Design review of a minibinder against a bacterial ThiS family protein

The target, a bacterial ThiS family protein: MPTVHFTANLQRHVACPTTTVEGATVGEVLAAVFDQNPRLRGYVLDEQGAVRKHMNVFVDGQQIRDRVGLGDAVTPASEIYVIQALSGG

The starting binder, 70 residues long: SVSLEEMDAVENFLKETAEEVAKESPDLSEAELIAIVNRRGQRKYPNFPSAMMNFQSESVVEDYMRKKAQ

The two are predicted to dock like this:
Amino acid sequence: MPTVHFTANLQRHVACPTTTVEGATVGEVLAAVFDQNPRLRGYVLDEQGAVRKHMNVFVDGQQIRDRVGLGDAVTPASEIYVIQALSGG
Amino acid sequence: SVSLEEMDAVENFLKETAEEVAKESPDLSEAELIAIVNRRGQRKYPNFPSAMMNFQSESVVEDYMRKKAQ
């Protein structure tokens, strides 16, 4: 199961400990995370379901390419990092 | 994988570095400051993913410049 990590500045707004979830794409993994932690969704995604401008998502150290469809591939060994920019609030 | 402790250490190093470099070279543009901070971060933490280091360097410098402009 892929592992999802969150930066400390995001955790100041909502409890989001490191977790493992099922999913073969970034979108599936994030959906599973939001099922466990519904308040997190609005901090990560905008109203259209795209990753917010001040947020970034990395899969195994590489920035995702599909910020809107969230179609980037994920494997069971993947490490996913959800990172909030300090200035983005 | 990168631990939460390492992520915190990198963030703190980049914050300190941005302040230090900006004090030493106050005429640097934001882009120039980011480039220096990113390069020093990559040197200090060579195993930290480079794309994440760049994003963190941009984040730290943008926050520094925003606070300085107030």

The site lay across the target's strands, where F58, Y81 and I83 formed a largely hydrophobic surface, and extended onto a loop carrying A85, L86 and S87. The structures and every effect on binding described here came from computation, not experiment.

The binder's third helix laid A51, M52 and F55 over the strands and met the loop with S59 and D63, while P49, just ahead of that helix, rested on target G61. From the first helix, M7 reached target Y81 and I83, and E11 reached target L86. At the binder's N terminus, S1 lay against target E79, and V2 met target Y81 through both packing and a backbone hydrogen bond. Each variant was compared with the best design up to that point, called the parent sequence.

The variant with L4M, E11L, F55W and S59G, set against the starting sequence, was a weaker binder in the prediction. Binder F55 had sat among target N56, F58, I83 and A85, and binder S59 had hydrogen bonded to the backbone of target L86. Tryptophan may have been too bulky, and glycine both lacks a hydroxyl and favors helices poorly. The variant could not be placed reliably, however, and no single change could be blamed.

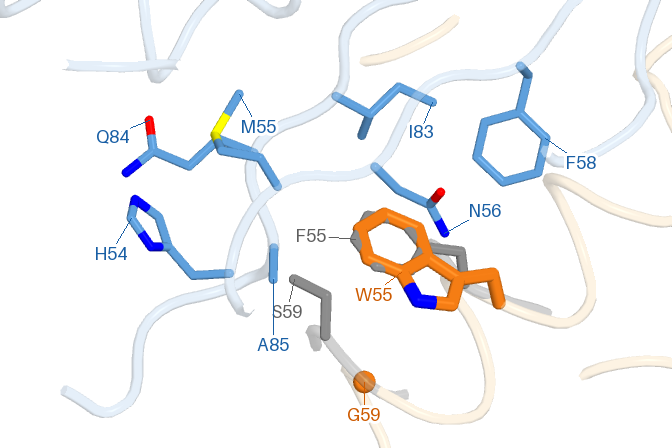
Binder changes F55W and S59G, with old side chains in gray, new ones in orange and target residues, including N56, F58, I83 and A85, in blue. Each close-up shows one of several predicted models, with close polar atoms joined by dashes; the discussion ignores those that don't recur across predictions.

For the variant with S1T, M52Y, F55Y and S59A, predicted affinity fell sharply relative to the parent sequence. No dependable complex emerged. Binder M52 had lain across target F58, Y81 and I83, so the tyrosines at 52 and 55 may have pushed hydroxyls into a mostly nonpolar contact. Alanine at 59 also removed the group that had bonded to the target loop.

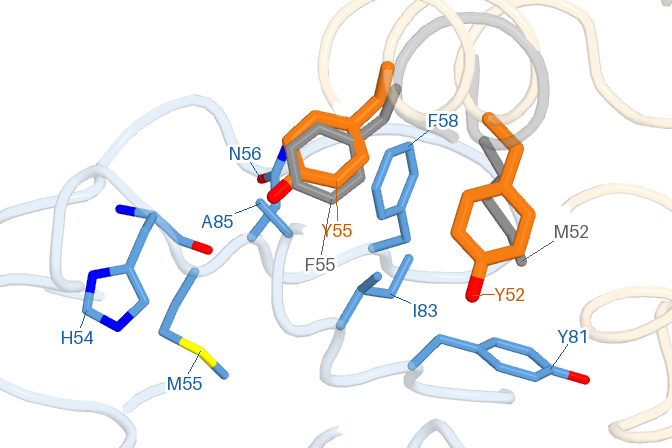
Binder changes F55Y and M52Y beside target N56, F58, Y81 and I83.

With L4V, F55L, S59E and E62N, the binder was expected to lose much of its affinity. Binder L4 and E62 had only grazed the target, which made the other two changes the likelier causes. Leucine offers less surface than a phenyl ring, and glutamate cannot donate the hydrogen bond that serine did. The variant's position on the target was too uncertain to check either idea.

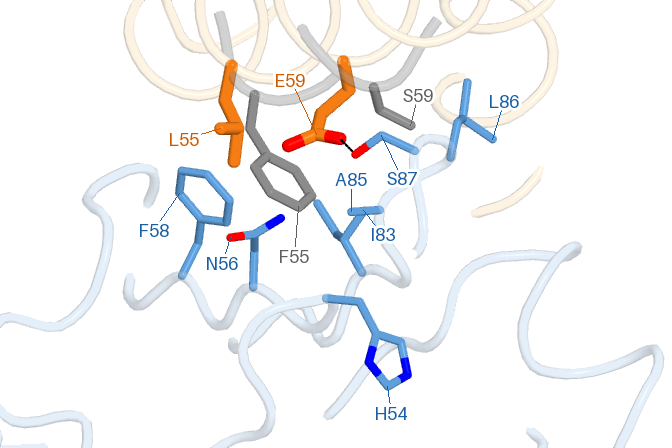
Binder changes F55L and S59E beside target F58, I83, A85 and L86.

Making V2L, E6L, Q56M and V60A improved the modelled binding. Binder L2 kept both the backbone hydrogen bond and the packing with target Y81. Binder M56 settled against target I83, which glutamine had only brushed, a plausible gain from pairing two nonpolar side chains. Position 6 still had no steady partner, position 60 stayed at the fringe of target L86, and the unchanged binder K15 gained contact with that leucine. The four changes were carried forward together as the new parent sequence.

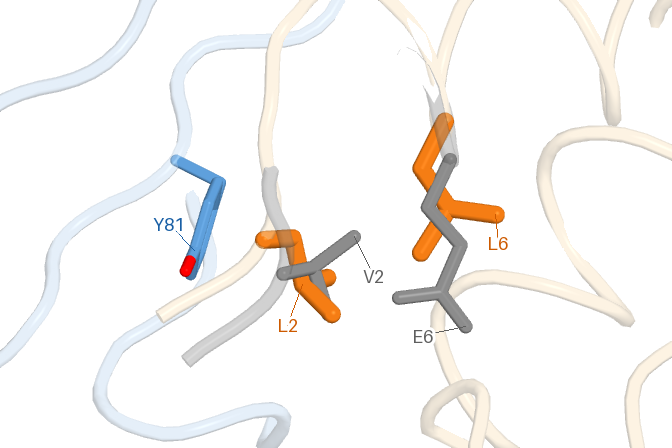
Binder changes V2L and E6L, shown with target Y81.

Against the new parent sequence, E11I, P49Q, M52L and F55V were predicted to leave a far poorer binder. Binder P49, M52 and F55 had together covered target N56, F58, G61, Y81, I83 and A85, and the variant had no trustworthy placement. Shorter, branched side chains at 52 and 55 may have failed to span that surface, though their effects were not separated from the rest.

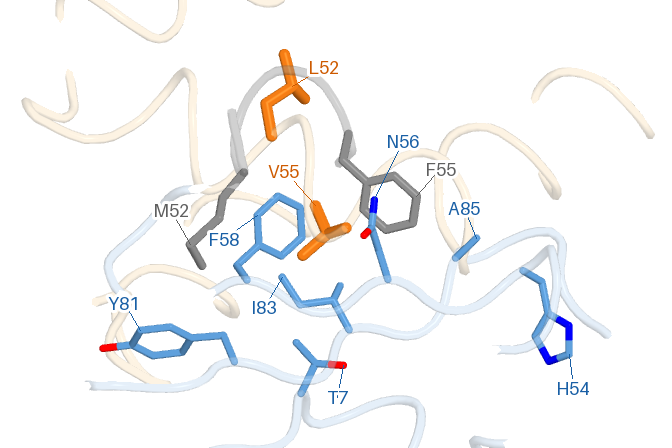
Binder changes F55V and M52L, laid onto the earlier design's pose, with target N56, F58, Y81 and I83.

The pair K15V and E62R improved computed affinity for the target. The contacts did not explain why: binder V15 touched target L86 less than lysine had, and R62 skimmed target S87 just as glutamate had. Moving positive charge from the first helix to the third may have mattered. Both changes entered the parent sequence.

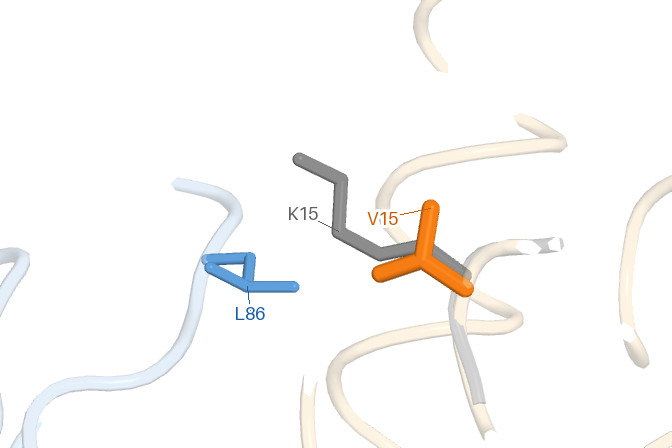
Binder change K15V, shown with target L86.

The variant with S1H, L2I, M7Y and A51V was modelled as a much weaker binder than the parent sequence. Binder M7 had rested on target I83 and binder A51 on target F58, and larger side chains at either position could have held the helices off the strands. With two N-terminal contacts also altered and no reliable complex, the cause stayed open.

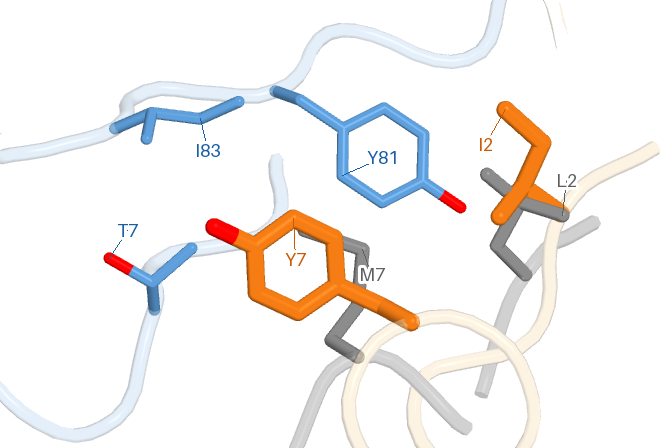
Binder changes M7Y and L2I beside target T7, Y81 and I83.

For the variant with L2V, D8E, M52R and A60Q, computed affinity dropped steeply. Its binding mode was unresolved. The likeliest cause was M52R, which put a charge where methionine had covered target F58, G61, Y81 and I83, none of which could offer an opposite charge. Binder D8 and A60 had made only marginal contacts.

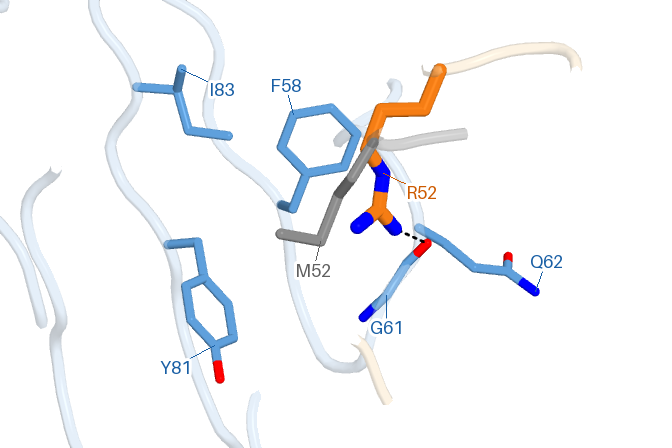
Binder change M52R beside target F58, G61, Y81 and I83.

With D63E alone, the binder's predicted affinity held about steady. Both side chains lay against target L86, so an extra methylene with the same charge apparently added little at this edge of the site. The parent sequence kept D63.

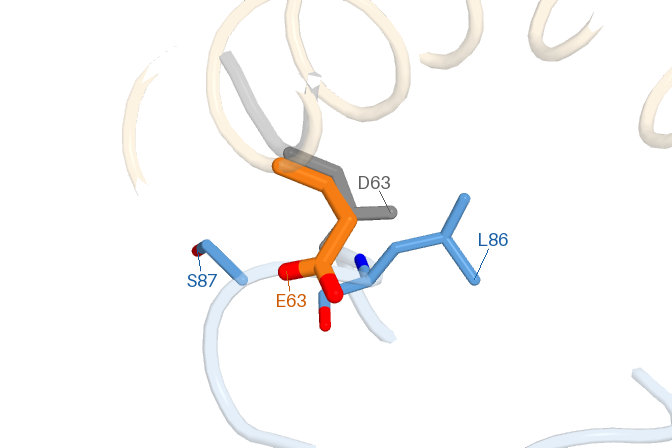
Binder change D63E beside target L86 and S87.

Making L2P compromised the modelled binding. Proline retained the packing and a backbone hydrogen bond with target Y81, while binder M56 lost its contact with target I83. The rigid ring may have fitted the tyrosine less well than leucine or altered how the binder sat, but the lost contact was not shown to be the cause.

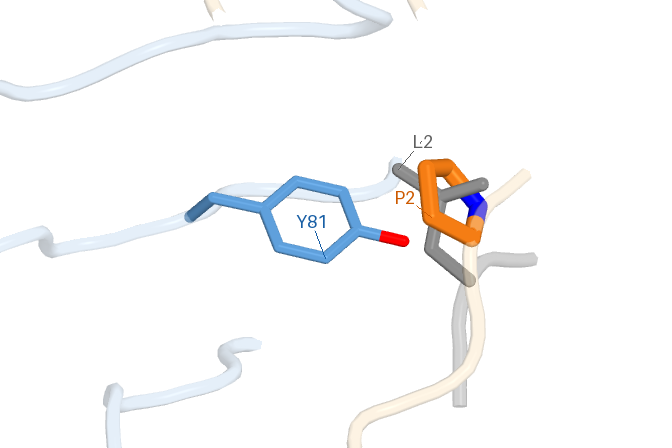
Binder change L2P beside target Y81.

Together, L2V, N12A, V15M and A60V were predicted to leave a far poorer binder than the parent sequence. Little happened at the changed positions: V2 still held target Y81, A12 and M15 had no steady partner, and V60 just brushed target L86. Elsewhere, binder E11 came away from target L86, and M52 and M56 from target I83, while binder L4 gained target H5 and binder M7 gained target Y81. This suggested an indirect effect on how the helices were seated.

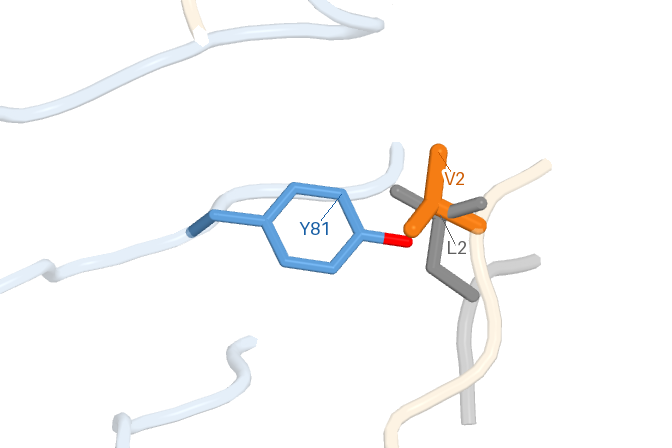
Binder change L2V, shown with target Y81.

The single change A51L greatly weakened predicted affinity. Alanine had sat directly against target F58, and with leucine the binder could no longer be placed with any certainty. The simplest inference was that this spot had room for a methyl group and little more, which also fitted the earlier variant containing A51V.

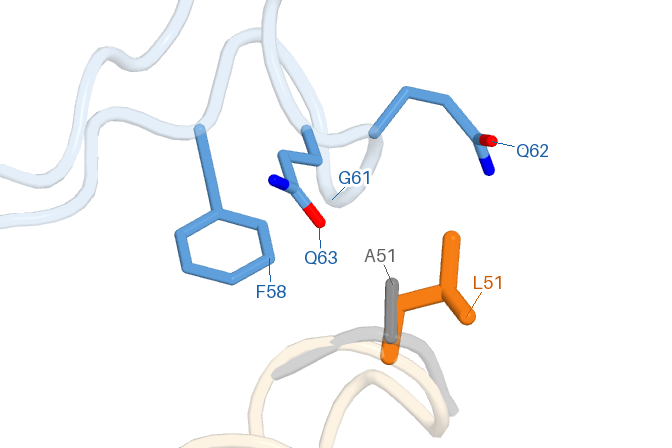
Binder change A51L beside target F58, G61, Q62 and Q63.

The variant with L2F, L4K, D8L and A51M, set against the parent sequence, was computed to be a far weaker binder. No credible complex was found. Binder L2 had contacted target Y81, and L4 and, faintly, D8 had contacted target A8, so several things were disturbed. Still, the result for A51L suggested that crowding at position 51 could have been enough.

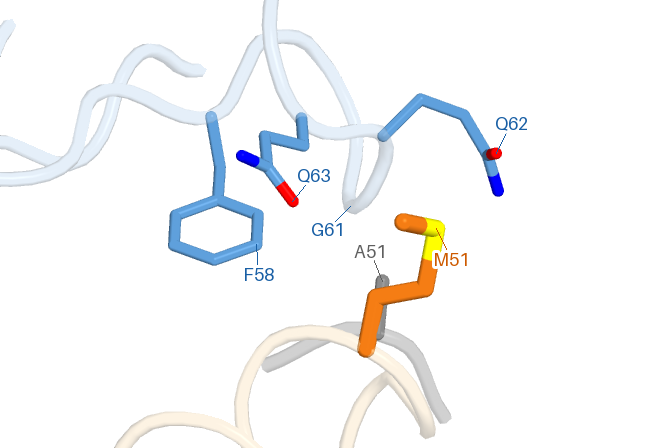
Binder change A51M beside target F58, G61, Q62 and Q63.

For L2V alone, predicted affinity fell relative to the parent sequence. Valine made the same kinds of contact with target Y81, so these gave no clear reason, although leucine's longer reach may have covered the ring better. This reversal suggested that V2L had contributed to the earlier gain. The fall was also smaller than when N12A, V15M and A60V came with it, implying a further cost from that group.

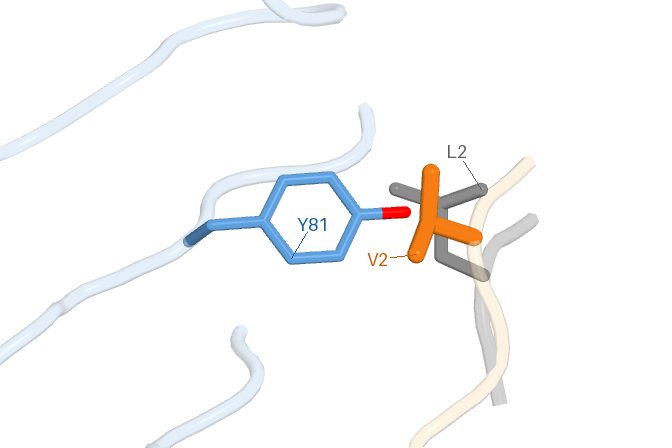
Binder change L2V beside target Y81.

With M7I, the binder's affinity was expected to rise. Methionine had leaned on target I83, whereas isoleucine met target T7 and Y81, where its compact, branched shape may have fitted more snugly. Binder M52 and M56 also lost contact with target I83, so having more side chains on that residue was evidently not required for a better prediction. M7I was carried into the parent sequence.

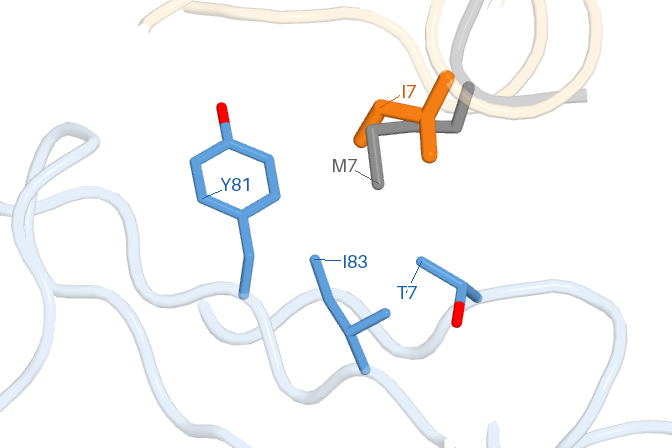
Binder change M7I beside target T7, Y81 and I83.

Making M52F and F55T severely compromised the modelled binding. Binder F52 kept methionine's partners and added target I83. Binder T55 kept target N56 and F58 and formed a hydrogen bond to Q63, but gave up I83 and A85. The binder shifted, and its P49, A51 and S59 lost their packing with target G61, F58 and A85, respectively. New contacts from binder L4 to target H5 and Y81, and from binder I7 to target I83, did not compensate. Losing the ring at 55 plausibly unseated the helix, though added bulk at 52 may have shared the blame.

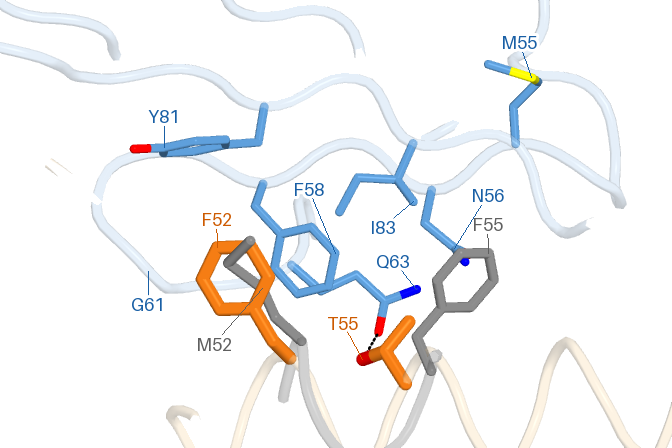
Binder changes F55T and M52F beside target N56, F58, Q63, Y81 and I83.

The best design overall was the one produced by M7I: SLSLELIDAVENFLVETAEEVAKESPDLSEAELIAIVNRRGQRKYPNFPSAMMNFMSESAVRDYMRKKAQ

It carried V2L, E6L, M7I, K15V, Q56M, V60A and E62R. Its interface was modelled with confidence, and it was predicted to bind far better than the starting sequence.

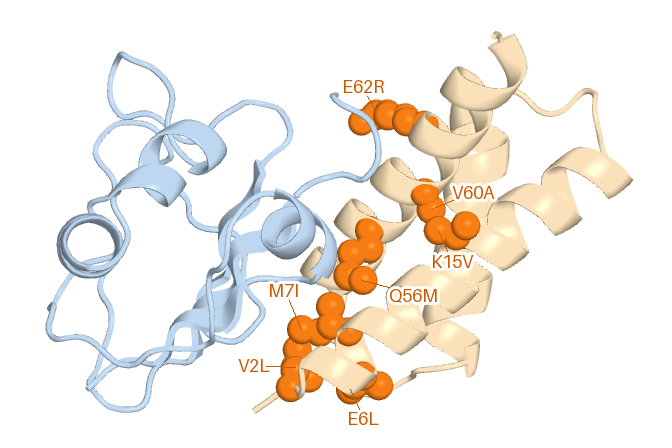
The whole final complex, with the target in pale blue, the binder in pale orange and side chains that differ from the start as orange spheres.

The predictions favored a binder whose third helix lay close over the target's hydrophobic strands. That meant a small alanine at 51 against target F58, a flexible methionine at 52 across target F58, G61 and Y81, and a phenylalanine at 55 spanning target N56, F58, I83 and A85. Binder S59 tied this helix to the backbone of target L86, with E11 and D63 alongside that leucine, and glutamate served about equally at 63. Every variant that altered 51, 52, 55 or 59 fared worse, although only 51 was tested alone.

The gains came around that core, most clearly from leucine at binder position 2 and isoleucine at 7, both nonpolar side chains against target Y81. V15 and R62 were favored as a pair, for no evident structural reason. The predictions argued against valine or proline at 2 and against enlarging 51. With less certainty, they also argued against a charge or an aromatic ring at 52, any of the tested replacements for F55, and the loss of the hydroxyl at 59.